The target was a HEPN domain-containing protein from Aquificales, possibly a single domain of the full protein. Its site was a mostly helical surface with adjoining loops, where nonpolar side chains lay among charged ones.

Target sequence: MKEFFKVADDLYKIGLTYTGKKREFYFRSAVSRAYYGVLWFIRNYYSLRGTDLHGMARAVLAKNNIDLKNMLEMLGKVRNYADYYEKIPIDFDAKSVKFYIELAKSIVLRLKK

Starting design, an 82-residue minibinder: MEDEDERVRREMKELRDEFYDIGDEFFKKLKSKDEDPFIKVAKIFVNFFNIPKSPGNRDPKEVIKKMKKYIKQLKEILKSAQ

Here is the predicted structure of the unmutated complex.
């Protein structure tokens, strides 16, 4: 999971050196990697097994902390937009993407003890 | 008409940028601190994200009012976490 956050940070830094659509693609990729960083941490931390890791991660967080589950769910929607949709109701600009990356890291930090 | 729609979109973007700036300050301050303020902030983050993005479904003034409300709440939590 730490590797995913480092990749997210690297993609963000690379994205900052570009403009336009190329910047957006790097930023979308950064958000996607940050989300999977959280997801893999949760899978390993709670020893989750099965085919619906996204749903299971939300379910286990809901039992332990509903506000963290809602934050993970929010990041999941942002990741969906980043990965699959050309037309989207959110922006992938520098401030937004930085916020999503730091939010992902914060979820992991709060789950640790 | 176009100018009003453009002005509303600009104001909403400015409010989102302000919210993200305050959020960044929060992430810097709370990395070394207790979790209690994080839960309060987490609720505000989710509520802000869920504000409807479509002006056609709601009065833009009501959307902006909600954005300002959550920004104010976030500022209060950040100030008290000193």
């Amino acid at each position: 999971m730490k590797e995913f956050f480092k990749v997210a940070d690297d993609l963000y830094k690379i994205g900052l050196t570009y403009t336009g659509k190329k910047r957006e693609f790097y930023f979308r990729s950064a958000v996607s990697r940050a989300y999977y960083g959280v997801l893999w941490f949760i899978r390993n931390y709670y020893s989750l097994r099965g085919t619906d890791l996204h749903g299971m991660a939300r379910a286990v967080l809901a039992k332990n902390n509903i506000d963290l589950k809602n934050m993970l769910e929010m990041l999941g929607k942002v990741r969906n937009y980043a990965d699959y949709y050309e037309k989207i109701p959110i922006d992938f600009d520098a401030k937004s993407v930085k916020f999503y990356i730091e939010l992902a890291k914060s979820i992991v930090l709060r789950l640790k003890k | 008409m176009e100018d009003e729609d453009e002005r509303v979109r600009r104001e909403m973007k400015e409010l989102r940028d302000e919210f993200y700036d305050i959020g960044d300050e929060f992430f810097k301050k709370l990395k070394s601190k207790d979790e209690d303020p994080f839960i309060k902030v987490a609720k505000i983050f989710v509520n802000f994200f869920n504000i409807p993005k479509s002006p056609g479904n709601r009065d833009p003034k009501e959307v902006i009012k909600k954005m300002k409300k959550y920004i104010k709440q976030l500022k209060e939590i950040l100030k008290s976490a000193q």

The binder's first helix ran along target Lys95, Phe99 and Leu103, and its second helix along target Asp67, Met71 and Met74. The loop between them passed target Arg110. All structures and binding effects here were computed, and none was measured. Each mutant was made from the running best.

## Mutant 1: Asp24Val

Binder Asp24, in the first helix, only grazed target Lys98. With Asp24Val, the modelled interface improved, and this mutant became the running best. Val24 rested against target Lys98 and Phe99, while binder loop residues Ser32 and Asp34 gained backbone hydrogen bonds to target Arg110. A nonpolar side chain probably suited the aromatic ring and the lysine's hydrocarbon stem better than a carboxylate did.

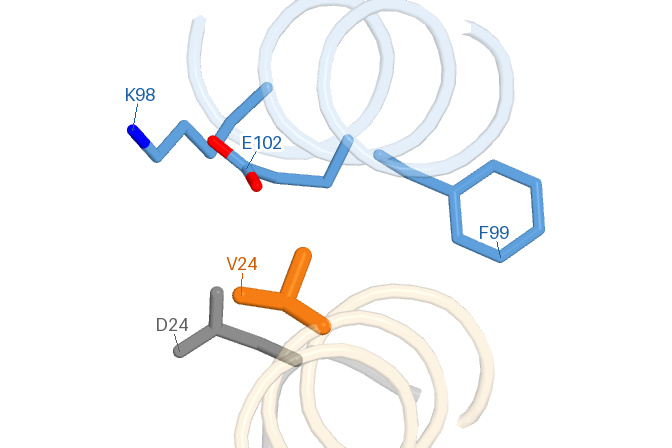
Asp24Val, with the old side chain in gray, the new one in orange, and target Lys98, Phe99 and Glu102 in blue. Dashes in these pictures mark polar contacts in a single prediction; the discussion ignores those that don't recur across predictions.

## Mutant 2: Phe38Leu

In the second helix, binder Phe38 lay against target Leu68, Met71, Ser106 and Arg110. The swap to leucine was predicted to be neutral and was not kept. Leu38 traded target Leu68 for Ile107, suggesting that another sizeable nonpolar group could serve here. The loop's backbone bonds to target Arg110 disappeared, but binder Asp36 formed a salt bridge to that arginine, perhaps compensating.

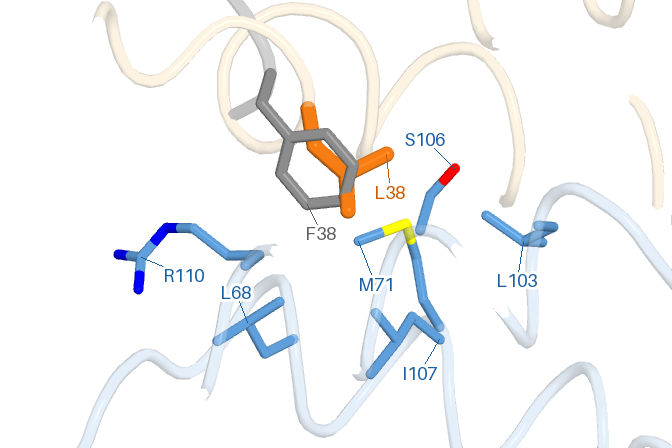
Phe38Leu among target Leu68, Met71, Leu103, Ser106, Ile107 and Arg110.

## Mutant 3: Lys31Gln

Binder Lys31, late in the first helix, made glancing contact with target Arg110. Lys31Gln was predicted to weaken binding and was dropped. Gln31 brushed target Leu109 instead, and the backbone bonds from binder Ser32 and Asp34 to Arg110 were lost. Since neither side chain touched much, the cost may have come indirectly, through a shift in the adjoining loop.

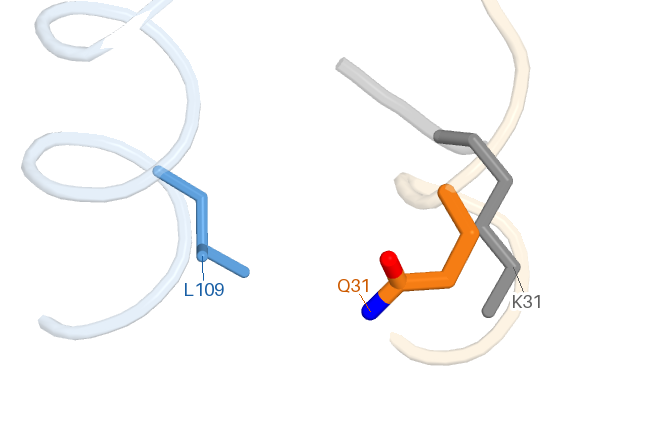
Lys31Gln beside target Leu109.

## Mutant 4: Val46Ile

Val46Ile enlarged a residue in the binder's second helix that touched target Asn70 and Met71. The modelled interface fared about the same, so valine stayed. Ile46 retained Asn70 but not Met71, and binder Lys43 left target Asp67. The extra carbon apparently found no useful space to fill.

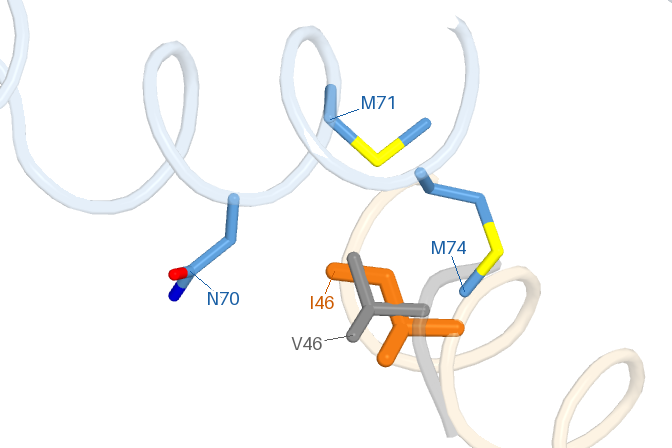
Val46Ile with target Asn70, Met71 and Met74.

## Mutant 5: Tyr20Ile

Binder Tyr20, in the first helix, lay across target Lys95, Ser96 and Phe99. The Tyr20Ile mutant was expected to be a much weaker binder and was discarded. It could not be placed reliably on the target, so no new contacts could be read. A shorter, branched side chain may have been unable to cover the surface that the flat ring had covered.

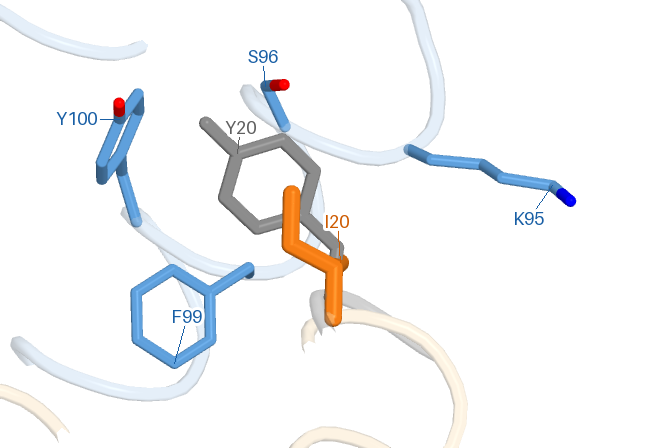
Tyr20Ile with target Lys95, Ser96, Phe99 and Tyr100.

## Mutant 6: Val24Glu

Val24Glu put an acid where the binder's valine met target Lys98 and Phe99. The modelled interface deteriorated, and valine was retained. Glu24 only skimmed target Lys98, Phe99 and Glu102, and the loop's backbone bonds to target Arg110 were lost. Both acids had now fared worse than valine, suggesting that nonpolar contact mattered more here than a charge opposite to the lysine's.

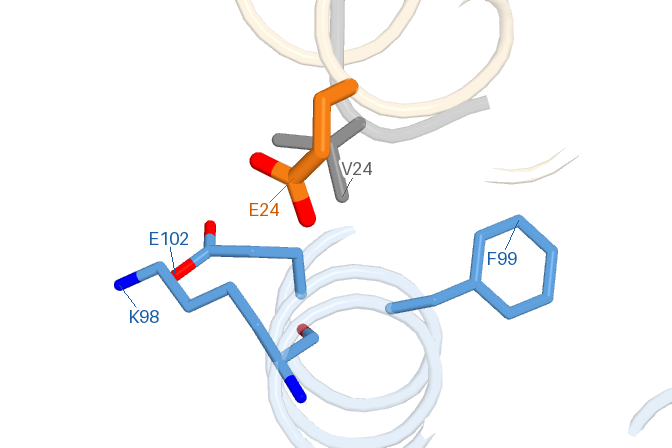
Val24Glu near target Lys98, Phe99 and Glu102.

## Mutant 7: Tyr20Phe

Tyr20Phe removed the hydroxyl from the binder ring that covered target Lys95, Ser96 and Phe99. Predicted binding was essentially unchanged, and the running best kept its tyrosine. Phe20 touched the same residues. Taken with the isoleucine result, this pointed to the aromatic ring as the useful feature, with the hydroxyl adding little.

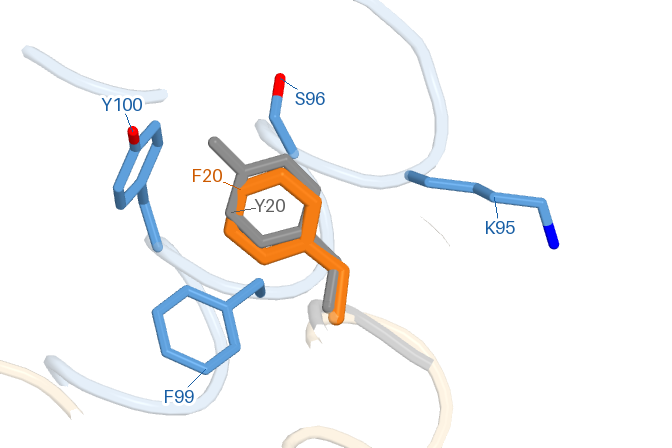
Tyr20Phe alongside target Lys95, Ser96, Phe99 and Tyr100.

## Mutant 8: Phe49Glu

Binder Phe49, late in the second helix, leaned on target Met74, Lys77 and Val78. Swapping it for glutamate was predicted to be neutral, leaving the running best in place. Glu49 still touched Met74 and hydrogen-bonded to target Tyr100, as did binder Tyr20, while binder Arg16 lost its salt bridge to target Asp91. The new polar contacts may have offset the loss of the ring.

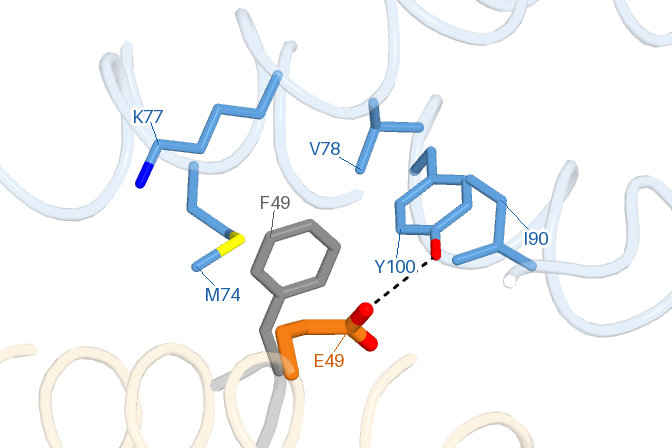
Phe49Glu with target Met74, Lys77, Val78, Ile90 and Tyr100.

## Mutant 9: Asp34Glu

Asp34Glu lengthened a binder loop residue whose backbone hydrogen-bonded to target Arg110. The swap was predicted to be deleterious and was set aside. Glu34 had no lasting contact with the target, and binder Ser32 also lost its bond, although binder Lys53 reached target Pro89 and Asp91. With charge unchanged, a likely explanation was that the shorter aspartate better supported the loop's shape.

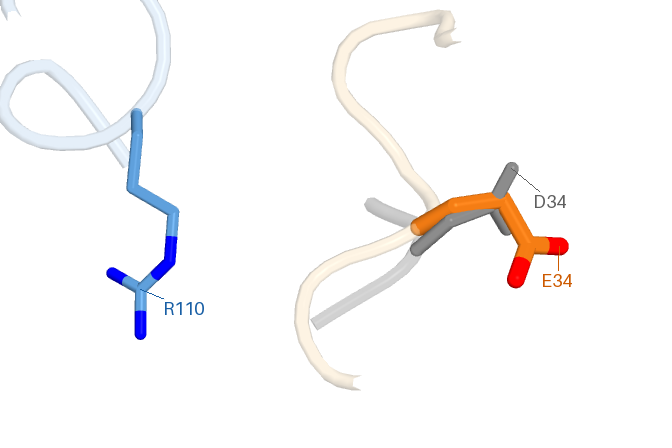
Asp34Glu and target Arg110.

## Mutant 10: Arg16Tyr+Phe27Val

Both swaps fell in the binder's first helix, where Arg16 formed a salt bridge with target Asp91 and Phe27 contacted target Phe99, Glu102, Leu103 and Ser106. The modelled interface deteriorated sharply, and neither swap was kept. Tyr16 found no stable partner, while Val27 lost Phe99 but kept its other neighbours. The missing charge pair, the smaller nonpolar surface or both could have been responsible, and this mutant did not separate them.

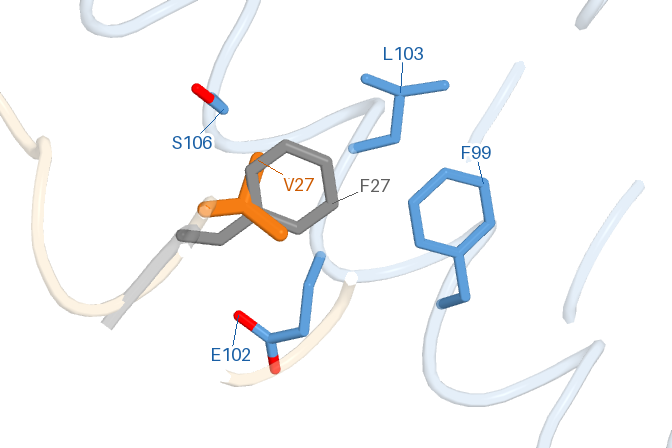
Phe27Val with target Phe99, Glu102, Leu103 and Ser106.

## Mutant 11: Asp34Ile

Binder Asp34, bonded through its backbone to target Arg110, was next swapped for isoleucine. This was predicted to weaken binding greatly, so aspartate remained. Ile34 made no persistent target contact. Binder Ser32, Arg16 and Ile39 also lost their links to target Arg110, Asp91 and Asp67, respectively, despite gains at binder Lys53. Aspartate often suits turns, and a branched nonpolar residue may have disturbed the loop more than glutamate had.

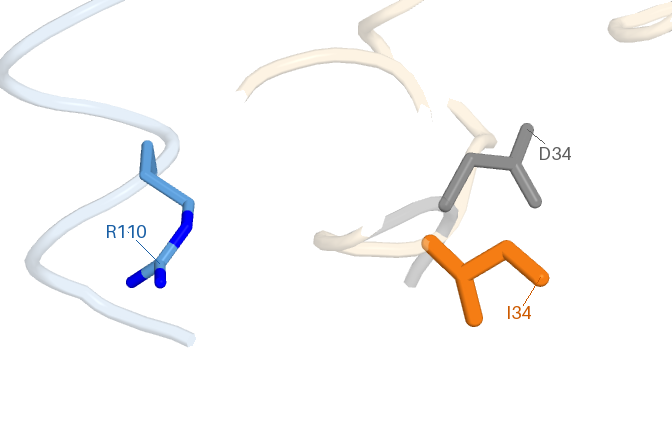
Asp34Ile and target Arg110.

## Mutant 12: Tyr20Glu

Tyr20Glu replaced the binder ring over target Lys95, Ser96 and Phe99 with an acid. The mutant was expected to be a far weaker binder and was dropped. Glu20 hydrogen-bonded to the side chain and backbone of Ser96 and still touched Phe99, but it lost Lys95 and sat near the negative charge of target Asp93. The loop's backbone bonds to target Arg110 also went. The new hydrogen bonds probably could not repay the repulsion and the lost aromatic surface.

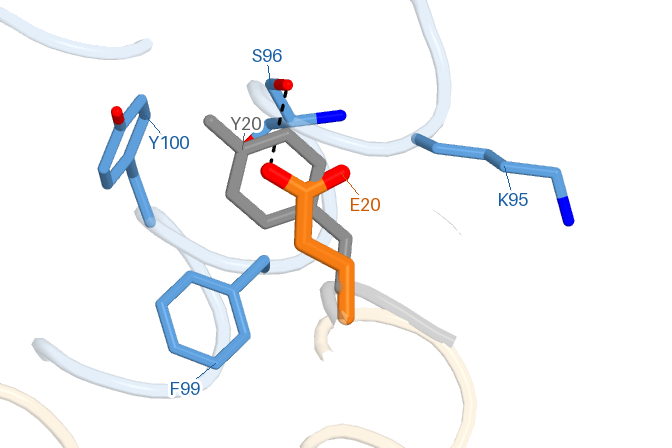
Tyr20Glu near target Lys95, Ser96, Phe99 and Tyr100.

## Mutant 13: Lys31Ala+Phe49Leu

These swaps shrank binder Lys31, which grazed target Arg110, and binder Phe49, which met target Met74, Lys77 and Val78. Together they were predicted to strengthen binding, and both entered the running best. Ala31 had no regular target contact, while Leu49 sat against target Met74 and Phe99. Binder Lys53 gained a backbone-to-backbone hydrogen bond with target Pro89, and binder Ala42 replaced Ile39 against target Asp67. Leucine may have let the second helix settle differently, but neither swap was tested alone. The loop's backbone bonds to Arg110 were lost here too, so they were evidently dispensable.

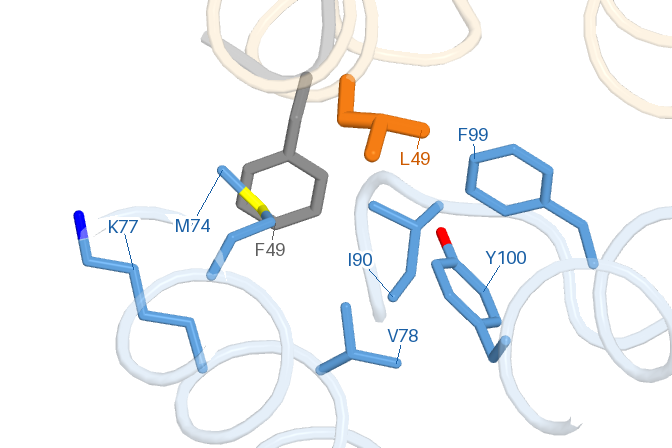
Phe49Leu among target Met74, Lys77, Val78, Ile90, Phe99 and Tyr100.

## Mutant 14: Ala42Ser

Ala42Ser added a hydroxyl in the binder's second helix, where alanine now touched target Asp67. The swap was predicted to be beneficial and was carried forward. Ser42 hydrogen-bonded to Asp67 and fitted against both it and target Met71. Serine was probably small enough for the gap while giving the carboxylate a hydrogen-bond donor.

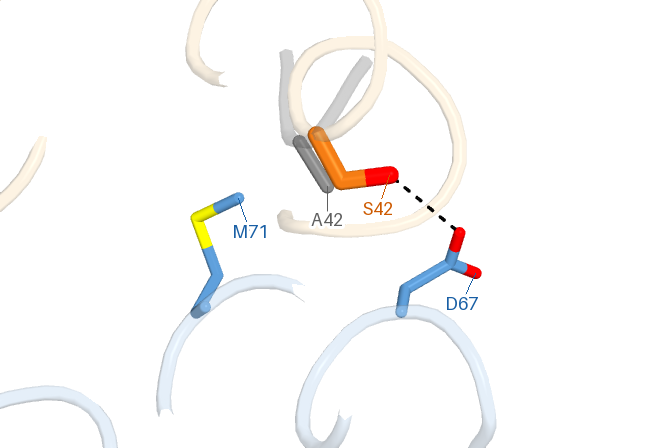
Ala42Ser beside target Asp67 and Met71.

## Mutant 15: Phe27Ala

Binder Phe27 spanned target Phe99, Glu102, Leu103 and Ser106. When it was cut back to alanine, the modelled interface deteriorated, so the ring stayed. Ala27 reached only Glu102, and binder Phe38 lost contact with target Leu103 and Ser106. The ring seemed both to cover this patch and to help seat its neighbour from the second helix.

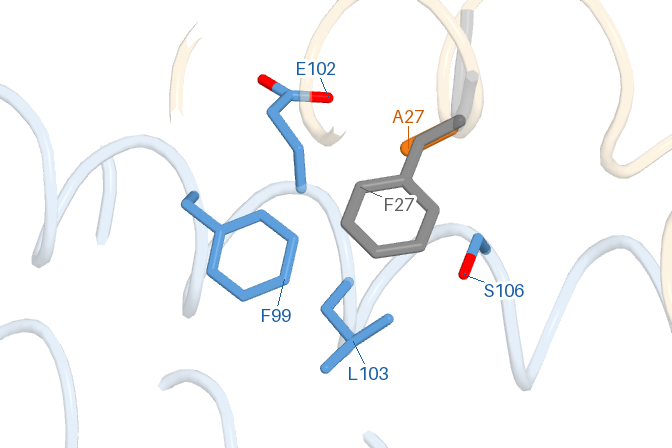
Phe27Ala with target Phe99, Glu102, Leu103 and Ser106.

## Mutant 16: Lys53Glu

Binder Lys53, in the loop after the second helix, lay along target Pro89, Ile90 and Asp91, with a backbone bond to Pro89. Reversing its charge with glutamate was predicted to weaken binding, and lysine was kept. Glu53 still touched Pro89 and Ile90 and hydrogen-bonded to the backbone of Asp91, but the bond to Pro89 was gone. Repulsion from the nearby Asp91 carboxylate probably added to the cost.

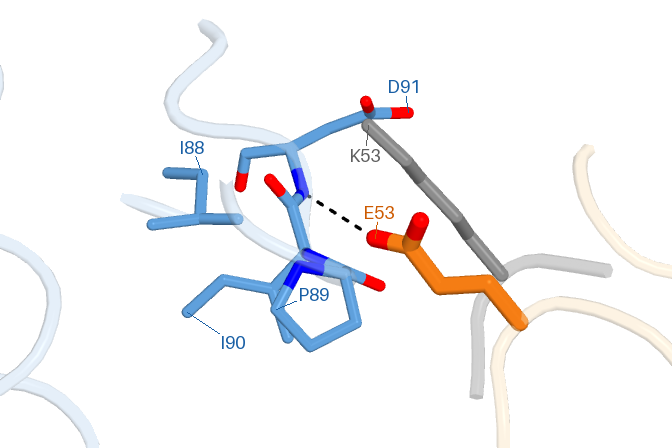
Lys53Glu alongside target Ile88, Pro89, Ile90 and Asp91.

## Mutant 17: Phe19Tyr

Binder Phe19, in the first helix, rested against target Phe99. The Phe19Tyr mutant was expected to be a weaker binder and was not adopted. Tyr19 kept that contact, while binder Phe38 lost target Ser106. These small contact changes did not clearly explain the result.

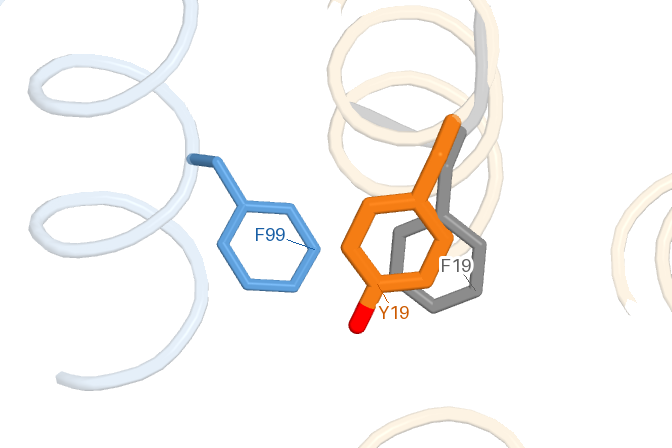
Phe19Tyr beside target Phe99.

## The overall best and what the target favored

The best design was mutant 14, carrying Asp24Val+Lys31Ala+Ala42Ser+Phe49Leu. It was expected to be a much stronger binder than the starting design, and its interface was modelled with confidence.

Final sequence: MEDEDERVRREMKELRDEFYDIGVEFFKKLASKDEDPFIKVSKIFVNFLNIPKSPGNRDPKEVIKKMKKYIKQLKEILKSAQ

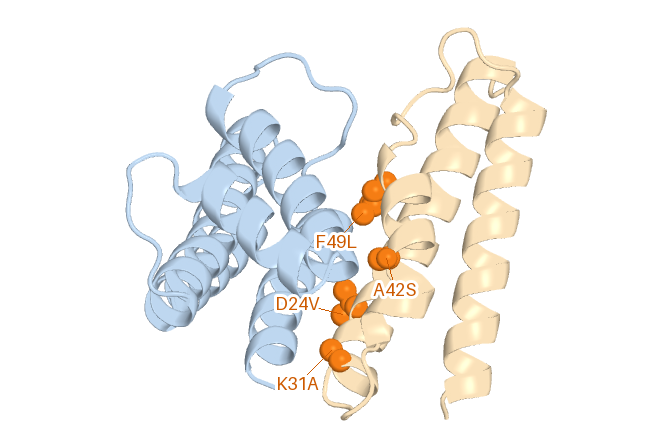
The final complex, with the target in pale blue, the binder in pale orange and the side chains that differ from the start as orange spheres.

The predictions favored surrounding target Phe99 with nonpolar surface from binder positions 19, 20, 24, 27 and 49. Position 20 did best with an aromatic ring, either tyrosine or phenylalanine. Valine was preferred to an acid at 24, and phenylalanine to alanine at 27 and to tyrosine at 19. Position 49 was more tolerant, and the benefit of leucine there was seen only together with Ala31. Positions 38 and 46 accepted similar nonpolar side chains without gain.

Around that core, the predictions favored serine at binder position 42 to bond with target Asp67, lysine at 53 beside target Asp91, and aspartate at 34, probably for loop shape. Binder Arg16 also paired with Asp91, though its contribution was never isolated. They disfavored removing the rings at 20 or 27, putting glutamine at 31, replacing Asp34 with a larger residue, and adding acids at 20, 24 or 53, close to the target's own Asp93, Glu102 and Asp91.